# Substitutions in a minibinder against Mediator subunit 9

The binder covers a long, mostly helical surface of Mediator of RNA polymerase II transcription subunit 9, from Mesangiospermae. Aliphatic and aromatic side chains line this surface, with an acidic patch around a short loop and lysines toward one end. The binder, a 79-residue miniprotein, lays two helices along it. All structures and binding outcomes described here are computed, and none comes from an experiment.

Target sequence: CCFLIFLAFSQLVEKLADAIETGTKDQNFDKLVDDLTTQFARCQQLLNSISGTISSKSMTVEGQKRKVEETMQQLNQRRELISKYRSCIEELVKSDNIR

Starting binder sequence: GDDDQILKILKQLKKVFTKIFKVLKRLLKRLKRKAKKDDSKKVKRYIKIIKRLLEYLKRLKKRVEKLIKPIQKIKKKQK

Here is the predicted structure of the unmutated complex.
């Protein structure tokens, strides 16, 4: 992937250098510049796509974090219920011993 | 997974943009030397165009660098 992208860019830049060296027509130079600019625009489109993917993955991670927080709240609620149940049992045991 | 592939692509793009930047910069130096000997509108126009291409490439490279940081952070949290 990287090699193919580099090869395409290298070929265009080499052609551009040759055009300047040999004294080509402005039209030939302008076409090579347009081609190179098109490749830059394609790279920008690729980066736009990657940026969108990263944003989507970031939202997924935040969604997972919220799920973990919900689970932790549920666990804390269960811990509080268990503690309350233990307290109720201890109160009942105390009542039986006194009586 | 996908995070490793994205990071690999971004690092490869950074290498490619850096390489092309160096080549275009060498080309600009050659044009500036030619301009000292040949004070033509054609050479001056080419210098302007190459400078614009270098600026575009600089922006692309900067954007790649900005994308690498968030993807590395996502990979850290998965551990």
């Amino acid at each position: 992937c990287c090699f193919l992208i580099f090869l395409a860019f290298s070929q265009l830049v080499e052609k551009l250098a040759d055009a300047i060296e040999t004294g080509t027509k402005d039209q030939n130079f302008d076409k090579l510049v347009d081609d190179l600019t098109t490749q830059f625009a394609r790279c920008q489109q690729l980066l736009n796509s990657i940026s969108g993917t990263i944003s989507s993955k970031s939202m997924t991670v935040e969604g997972q974090k919220r799920k973990v927080e919900e689970t932790m709240q549920q666990l804390n609620q269960r811990r509080e219920l268990i503690s309350k149940y233990r307290s109720c049992i201890e109160e009942l045991v105390k009542s039986d011993n006194i009586r | 997974g996908d995070d490793d592939q994205i990071l690999k692509i971004l690092k490869q793009l950074k290498k490619v943009f850096t390489k092309i930047f160096k080549v275009l910069k060498r080309l600009l130096k050659r044009l500036k030397r030619k301009a000292k000997k040949d004070d033509s509108k054609k050479v001056k126009r080419y210098i302007k165009i190459i400078k614009r291409l270098l600026e575009y490439l600089k922006r692309l490279k900067k954007r790649v660098e900005k994308l690498i940081k968030p993807i590395q952070k996502i990979k850290k949290k998965q551990k």

Each mutant is made from, and compared with, the best design so far, called the reference. The starting binder is the first reference, and all substitutions are in the binder.

(1) Y46R/R63Y changes two sites in helix 2. Y46 lies against target I20 and F29 and hydrogen-bonds to D26, while R63 rests on target L47 and hydrogen-bonds to N48. The predicted effect is positive, and the mutant becomes the reference. R46 keeps the F29 contact, forms a salt bridge with D26 and hydrogen-bonds to the backbone of target T24, although binder R45 loses its own bridge to D26. Y63 retains the arginine's contacts and extends to target Q44 and S51. Arginine plausibly suits the acidic patch, and a ring may cover more of the target helix, but neither contribution is isolated.

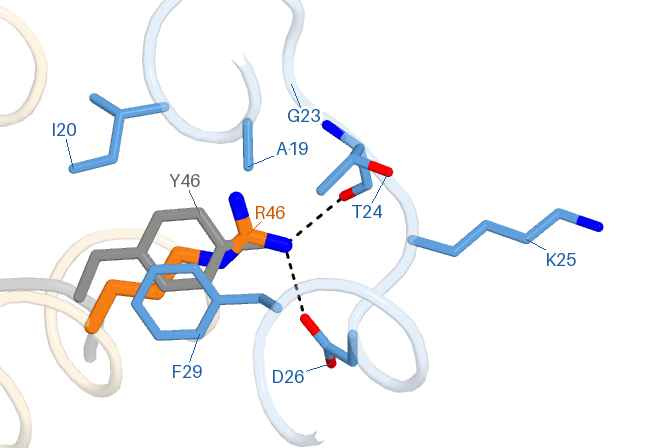
Y46R beside target I20, T24, D26 and F29, with the old side chain in gray, the new one in orange and target residues in blue. The close-ups each come from a single predicted structure, whose polar contacts are dashed; the text goes by what most predictions agree on, which may be fewer bonds.

(2) I9Y/I49L replaces isoleucines that touch target C2 from helix 1 and target F29 and V33 from helix 2. Predicted binding is unchanged, so the reference stays. Y9 spreads over target C1, C2, L46 and I50, and L49 keeps the same partners. Binder V16 and K19 lose contact with target F9 and F6, respectively, which may offset the tyrosine's wider reach.

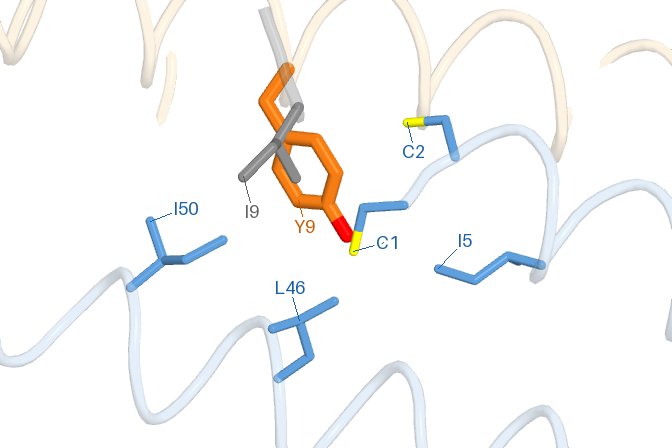
I9Y with target C1, C2, L46 and I50.

(3) Q12N/F17N alters helix 1, where Q12 meets target C2 and F17 meets target C43. The mutant comes out behind in the prediction and is dropped. N12 contacts target F6 instead, and N17 has no lasting partner. Exchanging a large nonpolar ring for a small amide probably leaves hydrophobic surface uncovered, although Q12N may contribute.

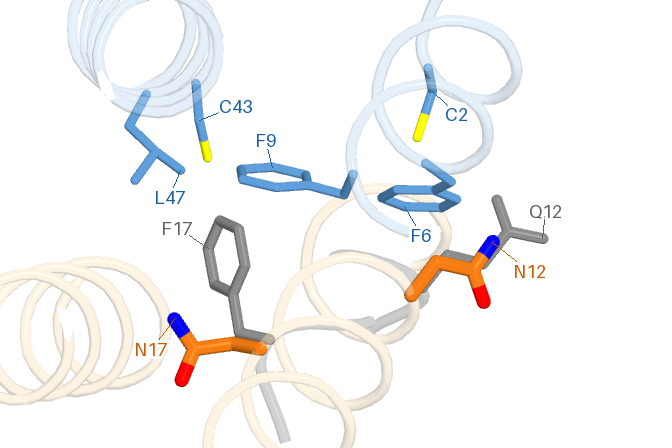
Q12N and F17N with target C2, F6, F9 and C43.

(4) In L13Y/I49K, the helix 1 leucine only grazes target C2, I5, L46 and L47, and the isoleucine sits on target F29 and V33. The pair is computed to be neutral and is not kept. Y13 settles against target I5 and C43, while K49 preserves the isoleucine's contacts and adds a salt bridge to target D30. Lysine's hydrocarbon stem can apparently stand in for an aliphatic residue here, but the added contacts bring no evident net gain.

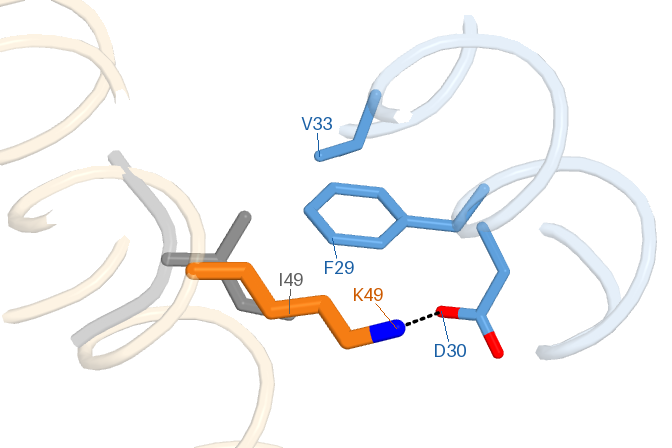
I49K with target F29, D30 and V33.

(5) V16I/V64A exchanges a helix 1 valine lying on target F6 and F9 and a helix 2 valine lying on target L47. Predicted binding is improved, and both substitutions join the reference. I16 reaches target C2 as well as both rings, whereas A64 has only marginal contact with L47. Elsewhere, binder L13 engages target C2 and L47, and binder I74 engages target I54. The larger isoleucine may fill its site better, or the smaller alanine may let neighboring residues settle closer.

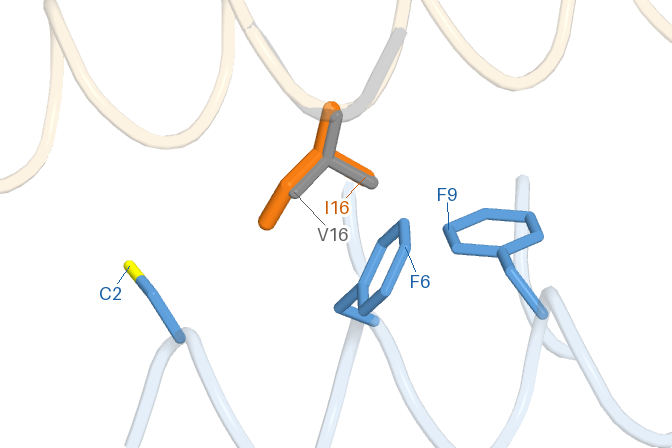
V16I with target C2, F6 and F9.

(6) L53E/A64T falls in helix 2, where L53 contacts target V33 and F40 and A64 brushes target L47. The prediction puts the mutant level with the reference, which is retained. E53 lies along target V33, L36 and F40 and hydrogen-bonds to T37, while T64 remains peripheral. Glutamate seems long enough to preserve the packing, and its hydrogen bond may offset the cost of placing a charge there.

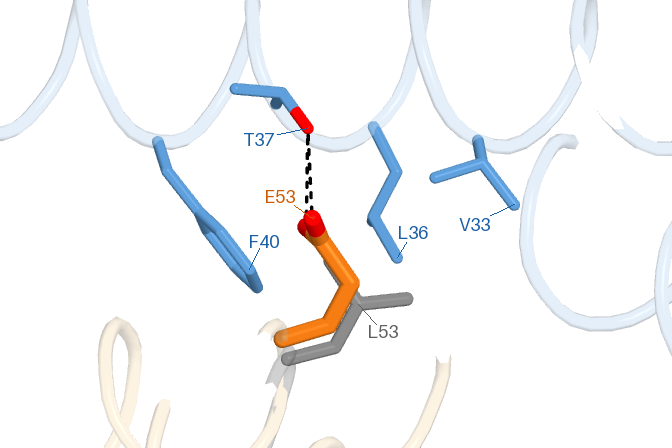
L53E with target V33, L36, T37 and F40.

(7) D2E/I50F changes a helix 1 aspartate paired with target K57 and a helix 2 isoleucine that scarcely reaches target L16 and F29. The predicted effect is neutral, and neither substitution is adopted. E2 keeps the salt bridge, and F50 fits against target L16, I20 and F29. There appears to be room for a ring, but the contacts do not explain why it gives no advantage.

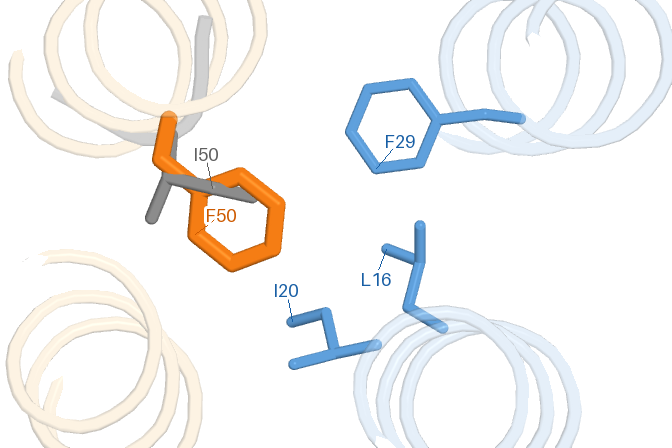
I50F with target L16, I20 and F29.

(8) K22R/K42Q involves K22 in helix 1, which has no persistent target contact, and K42 in helix 2, which leans on target D26. Predicted binding is essentially unchanged, and the reference stands. R22 also stays off the interface, and Q42 hydrogen-bonds to D26. One polar contact probably serves about as well as the other.

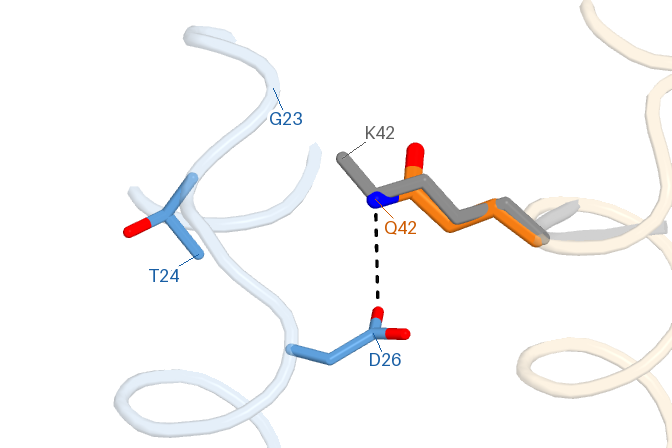
K42Q with target G23, T24 and D26.

(9) I16Q/L53A replaces the isoleucine on target C2, F6 and F9 and the leucine on target V33 and F40. The combination is computed to be unfavorable and is discarded. Q16 retains only F6, A53 retains only F40, and binder Q12 and L13 trade target C2 for F6. Poorer hydrophobic packing is the likely cause, although the polar glutamine and the short alanine cannot be judged separately.

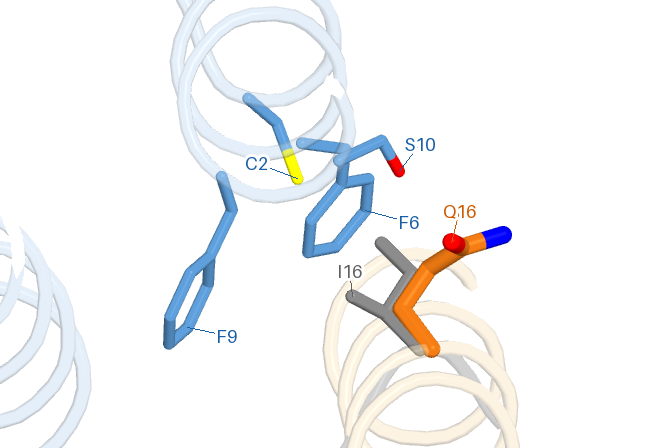
I16Q with target C2, F6, F9 and S10.

(10) F17S/L53A combines the same change to the leucine on target V33 and F40 with replacement of the ring on target C43. Predicted binding is greatly reduced, and the reference is kept. S17 makes no stable contact, and A53 again reaches only F40. Binder I16 also loses target C2 and F9, and binder Y63 loses its packing against target N48. Shrinking a hydrophobic residue on each helix seems to loosen the interface well beyond those sites, in line with the declines in mutants 3 and 9.

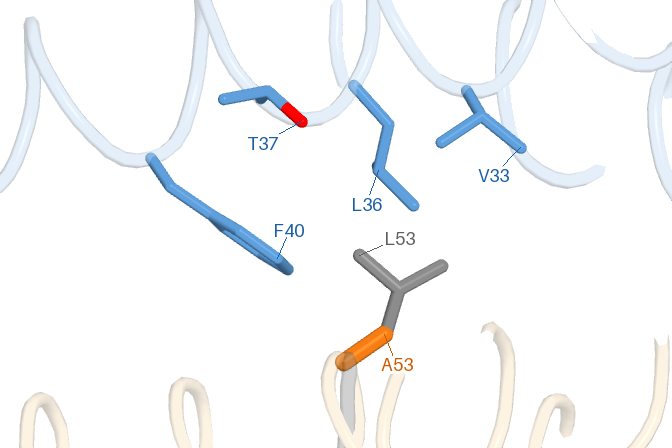
L53A with target V33, L36, T37 and F40.

(11) In L27I/Y56R, the helix 1 leucine nestles among target L16, A17 and I20, and the helix 2 tyrosine lies on target F40. The predicted effect is negative, so the pair is set aside. I27 no longer reaches I20. R56 still touches F40, but binder L53 loses target V33 and binder I16 loses target F9. Isoleucine's branching near the backbone may fit poorly, and a charged side chain may be a worse neighbor for F40.

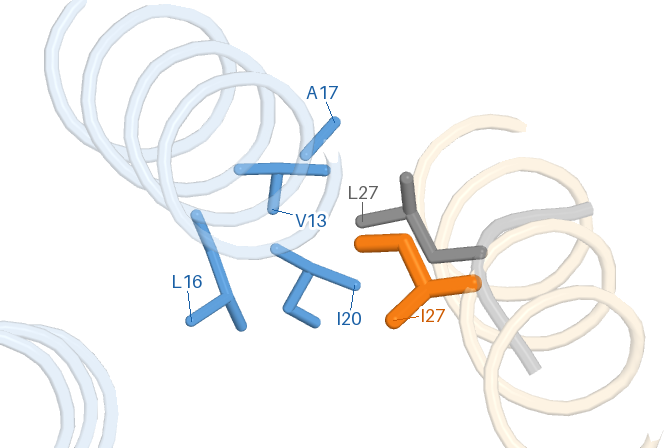
L27I with target V13, L16, A17 and I20.

(12) L27K/R45F changes that same leucine, on target L16, A17 and I20, and a helix 2 arginine that forms a salt bridge with target D30. This mutant falls behind in the prediction and is not carried forward. K27 gives up L16 and pairs with target E21, while F45 hardly contacts D30. Binder Q12, L13 and I16 all lose target C2. New salt bridges, including one from binder K42 to target D26, apparently fail to repay the lost packing and the lost D30 bridge.

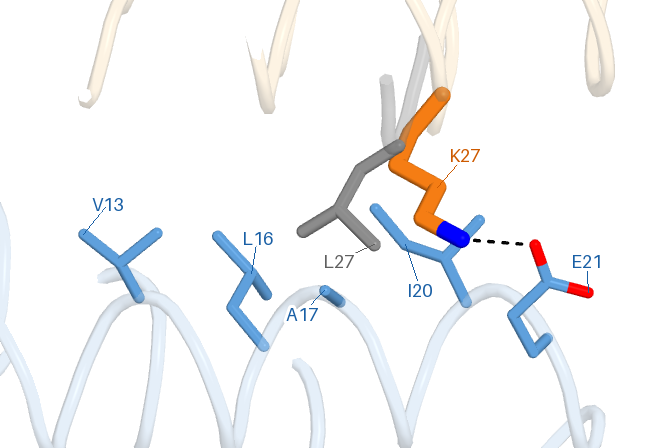
L27K with target L16, A17, I20 and E21.

(13) I9Q/P70E replaces the isoleucine next to target C2 and a helix 2 proline at the fringe of target I54. The computed effect is neutral, leaving the reference in place. Q9 only skims target C1, C2, L46 and I50, and E70 is as loosely engaged as the proline. Together with mutant 2, this suggests that position 9 tolerates quite different side chains.

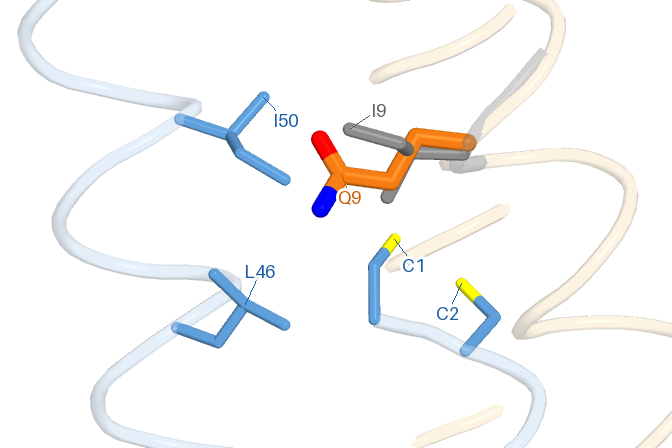
I9Q with target C1, C2, L46 and I50.

(14) K19L/Y56L changes a helix 1 lysine resting on target F6 and the tyrosine on target F40. The mutant comes out even in the prediction and is not adopted. L19 makes only glancing contact with F6, while L56 maintains contact with F40. An aromatic ring thus seems dispensable at position 56 when another hydrophobic group takes its place.

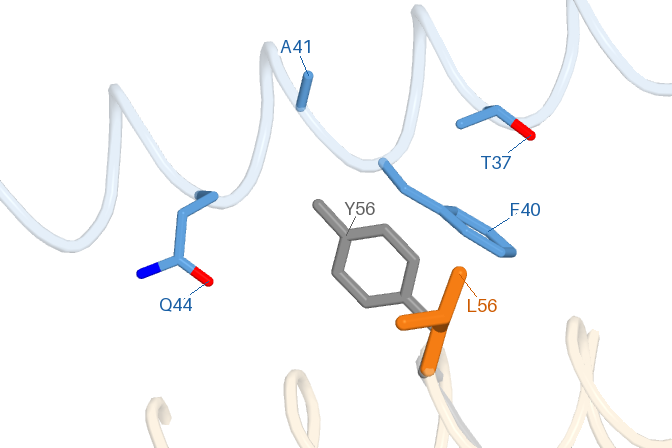
Y56L with target T37, F40, A41 and Q44.

(15) Y56R/L60F alters adjacent turns of helix 2, where both residues contact target F40 and L60 also meets target Q44. Predicted binding is reduced, and the reference remains. R56 stays on F40, and F60 adds target C43 and L47, but binder Y63 loses Q44. As in mutant 11, binder I16 loses target F9 and binder L53 loses target V33. The recurrence points toward the shared arginine, although crowding by F60 cannot be excluded.

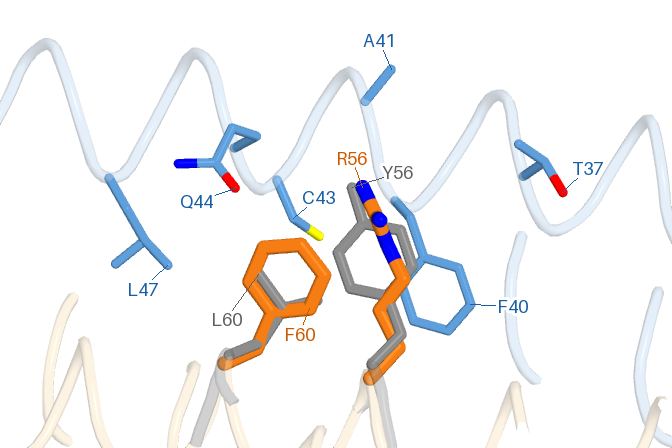
L60F and Y56R with target F40, C43, Q44 and L47.

(16) D3E/Y63S replaces a helix 1 aspartate paired with target K57 and the tyrosine that covers target Q44, L47, N48 and S51 and hydrogen-bonds to N48. Predicted binding is unchanged, and the pair is not kept. E3 preserves the salt bridge, whereas S63 merely grazes Q44 and L47. The tyrosine's broad contact therefore seems to matter little, which suggests, without proving, that Y46R drives the gain in mutant 1.

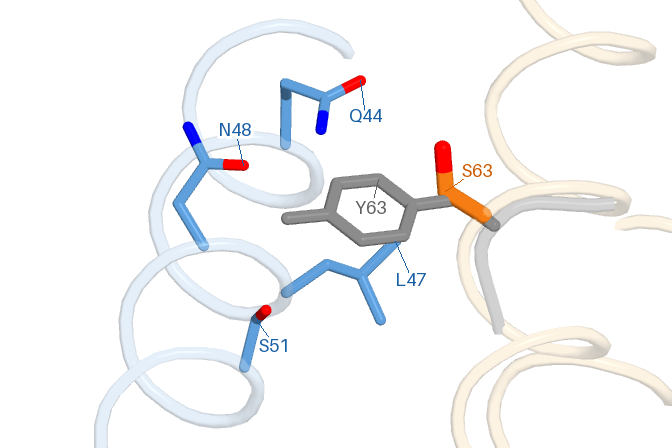
Y63S with target Q44, L47, N48 and S51.

The best design overall is mutant 5, which carries V16I/Y46R/R63Y/V64A. It comes out ahead of the starting binder in the prediction, and its interface is modelled with confidence.

Final binder sequence: GDDDQILKILKQLKKIFTKIFKVLKRLLKRLKRKAKKDDSKKVKRRIKIIKRLLEYLKRLKKYAEKLIKPIQKIKKKQK

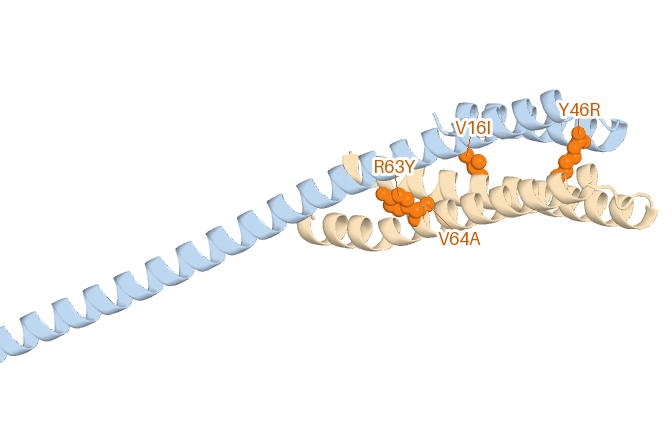
The final complex, with the target in pale blue, the binder in pale orange and the side chains that differ from the start as orange spheres.

For this target, the predictions favor a continuous hydrophobic face on both binder helices, although every assignment to a single position is inferred from paired substitutions. On helix 1, they favor isoleucine at 16 against target C2, F6 and F9, a large nonpolar residue at 17 against target C43, and leucine at 27 against target L16, A17 and I20. On helix 2, positions 53, 56, 57 and 60 surround target F40. Position 53 appears to need a side chain long enough to reach target V33, and position 56 accepts tyrosine or leucine.

Around this core, the favored design matches the target's charges. Binder R30, R45 and R46 pair with target E21, D30 and D26, respectively, and acidic residues at binder positions 2 and 3 face target K57. Binder positions 9, 13, 49, 50 and 63 look permissive, and extra contact there does not by itself ensure better predicted binding. The predictions argue against small polar residues at 17, glutamine at 16, isoleucine or lysine at 27, alanine at 53 and arginine at 56, and most strongly against shrinking 17 and 53 together.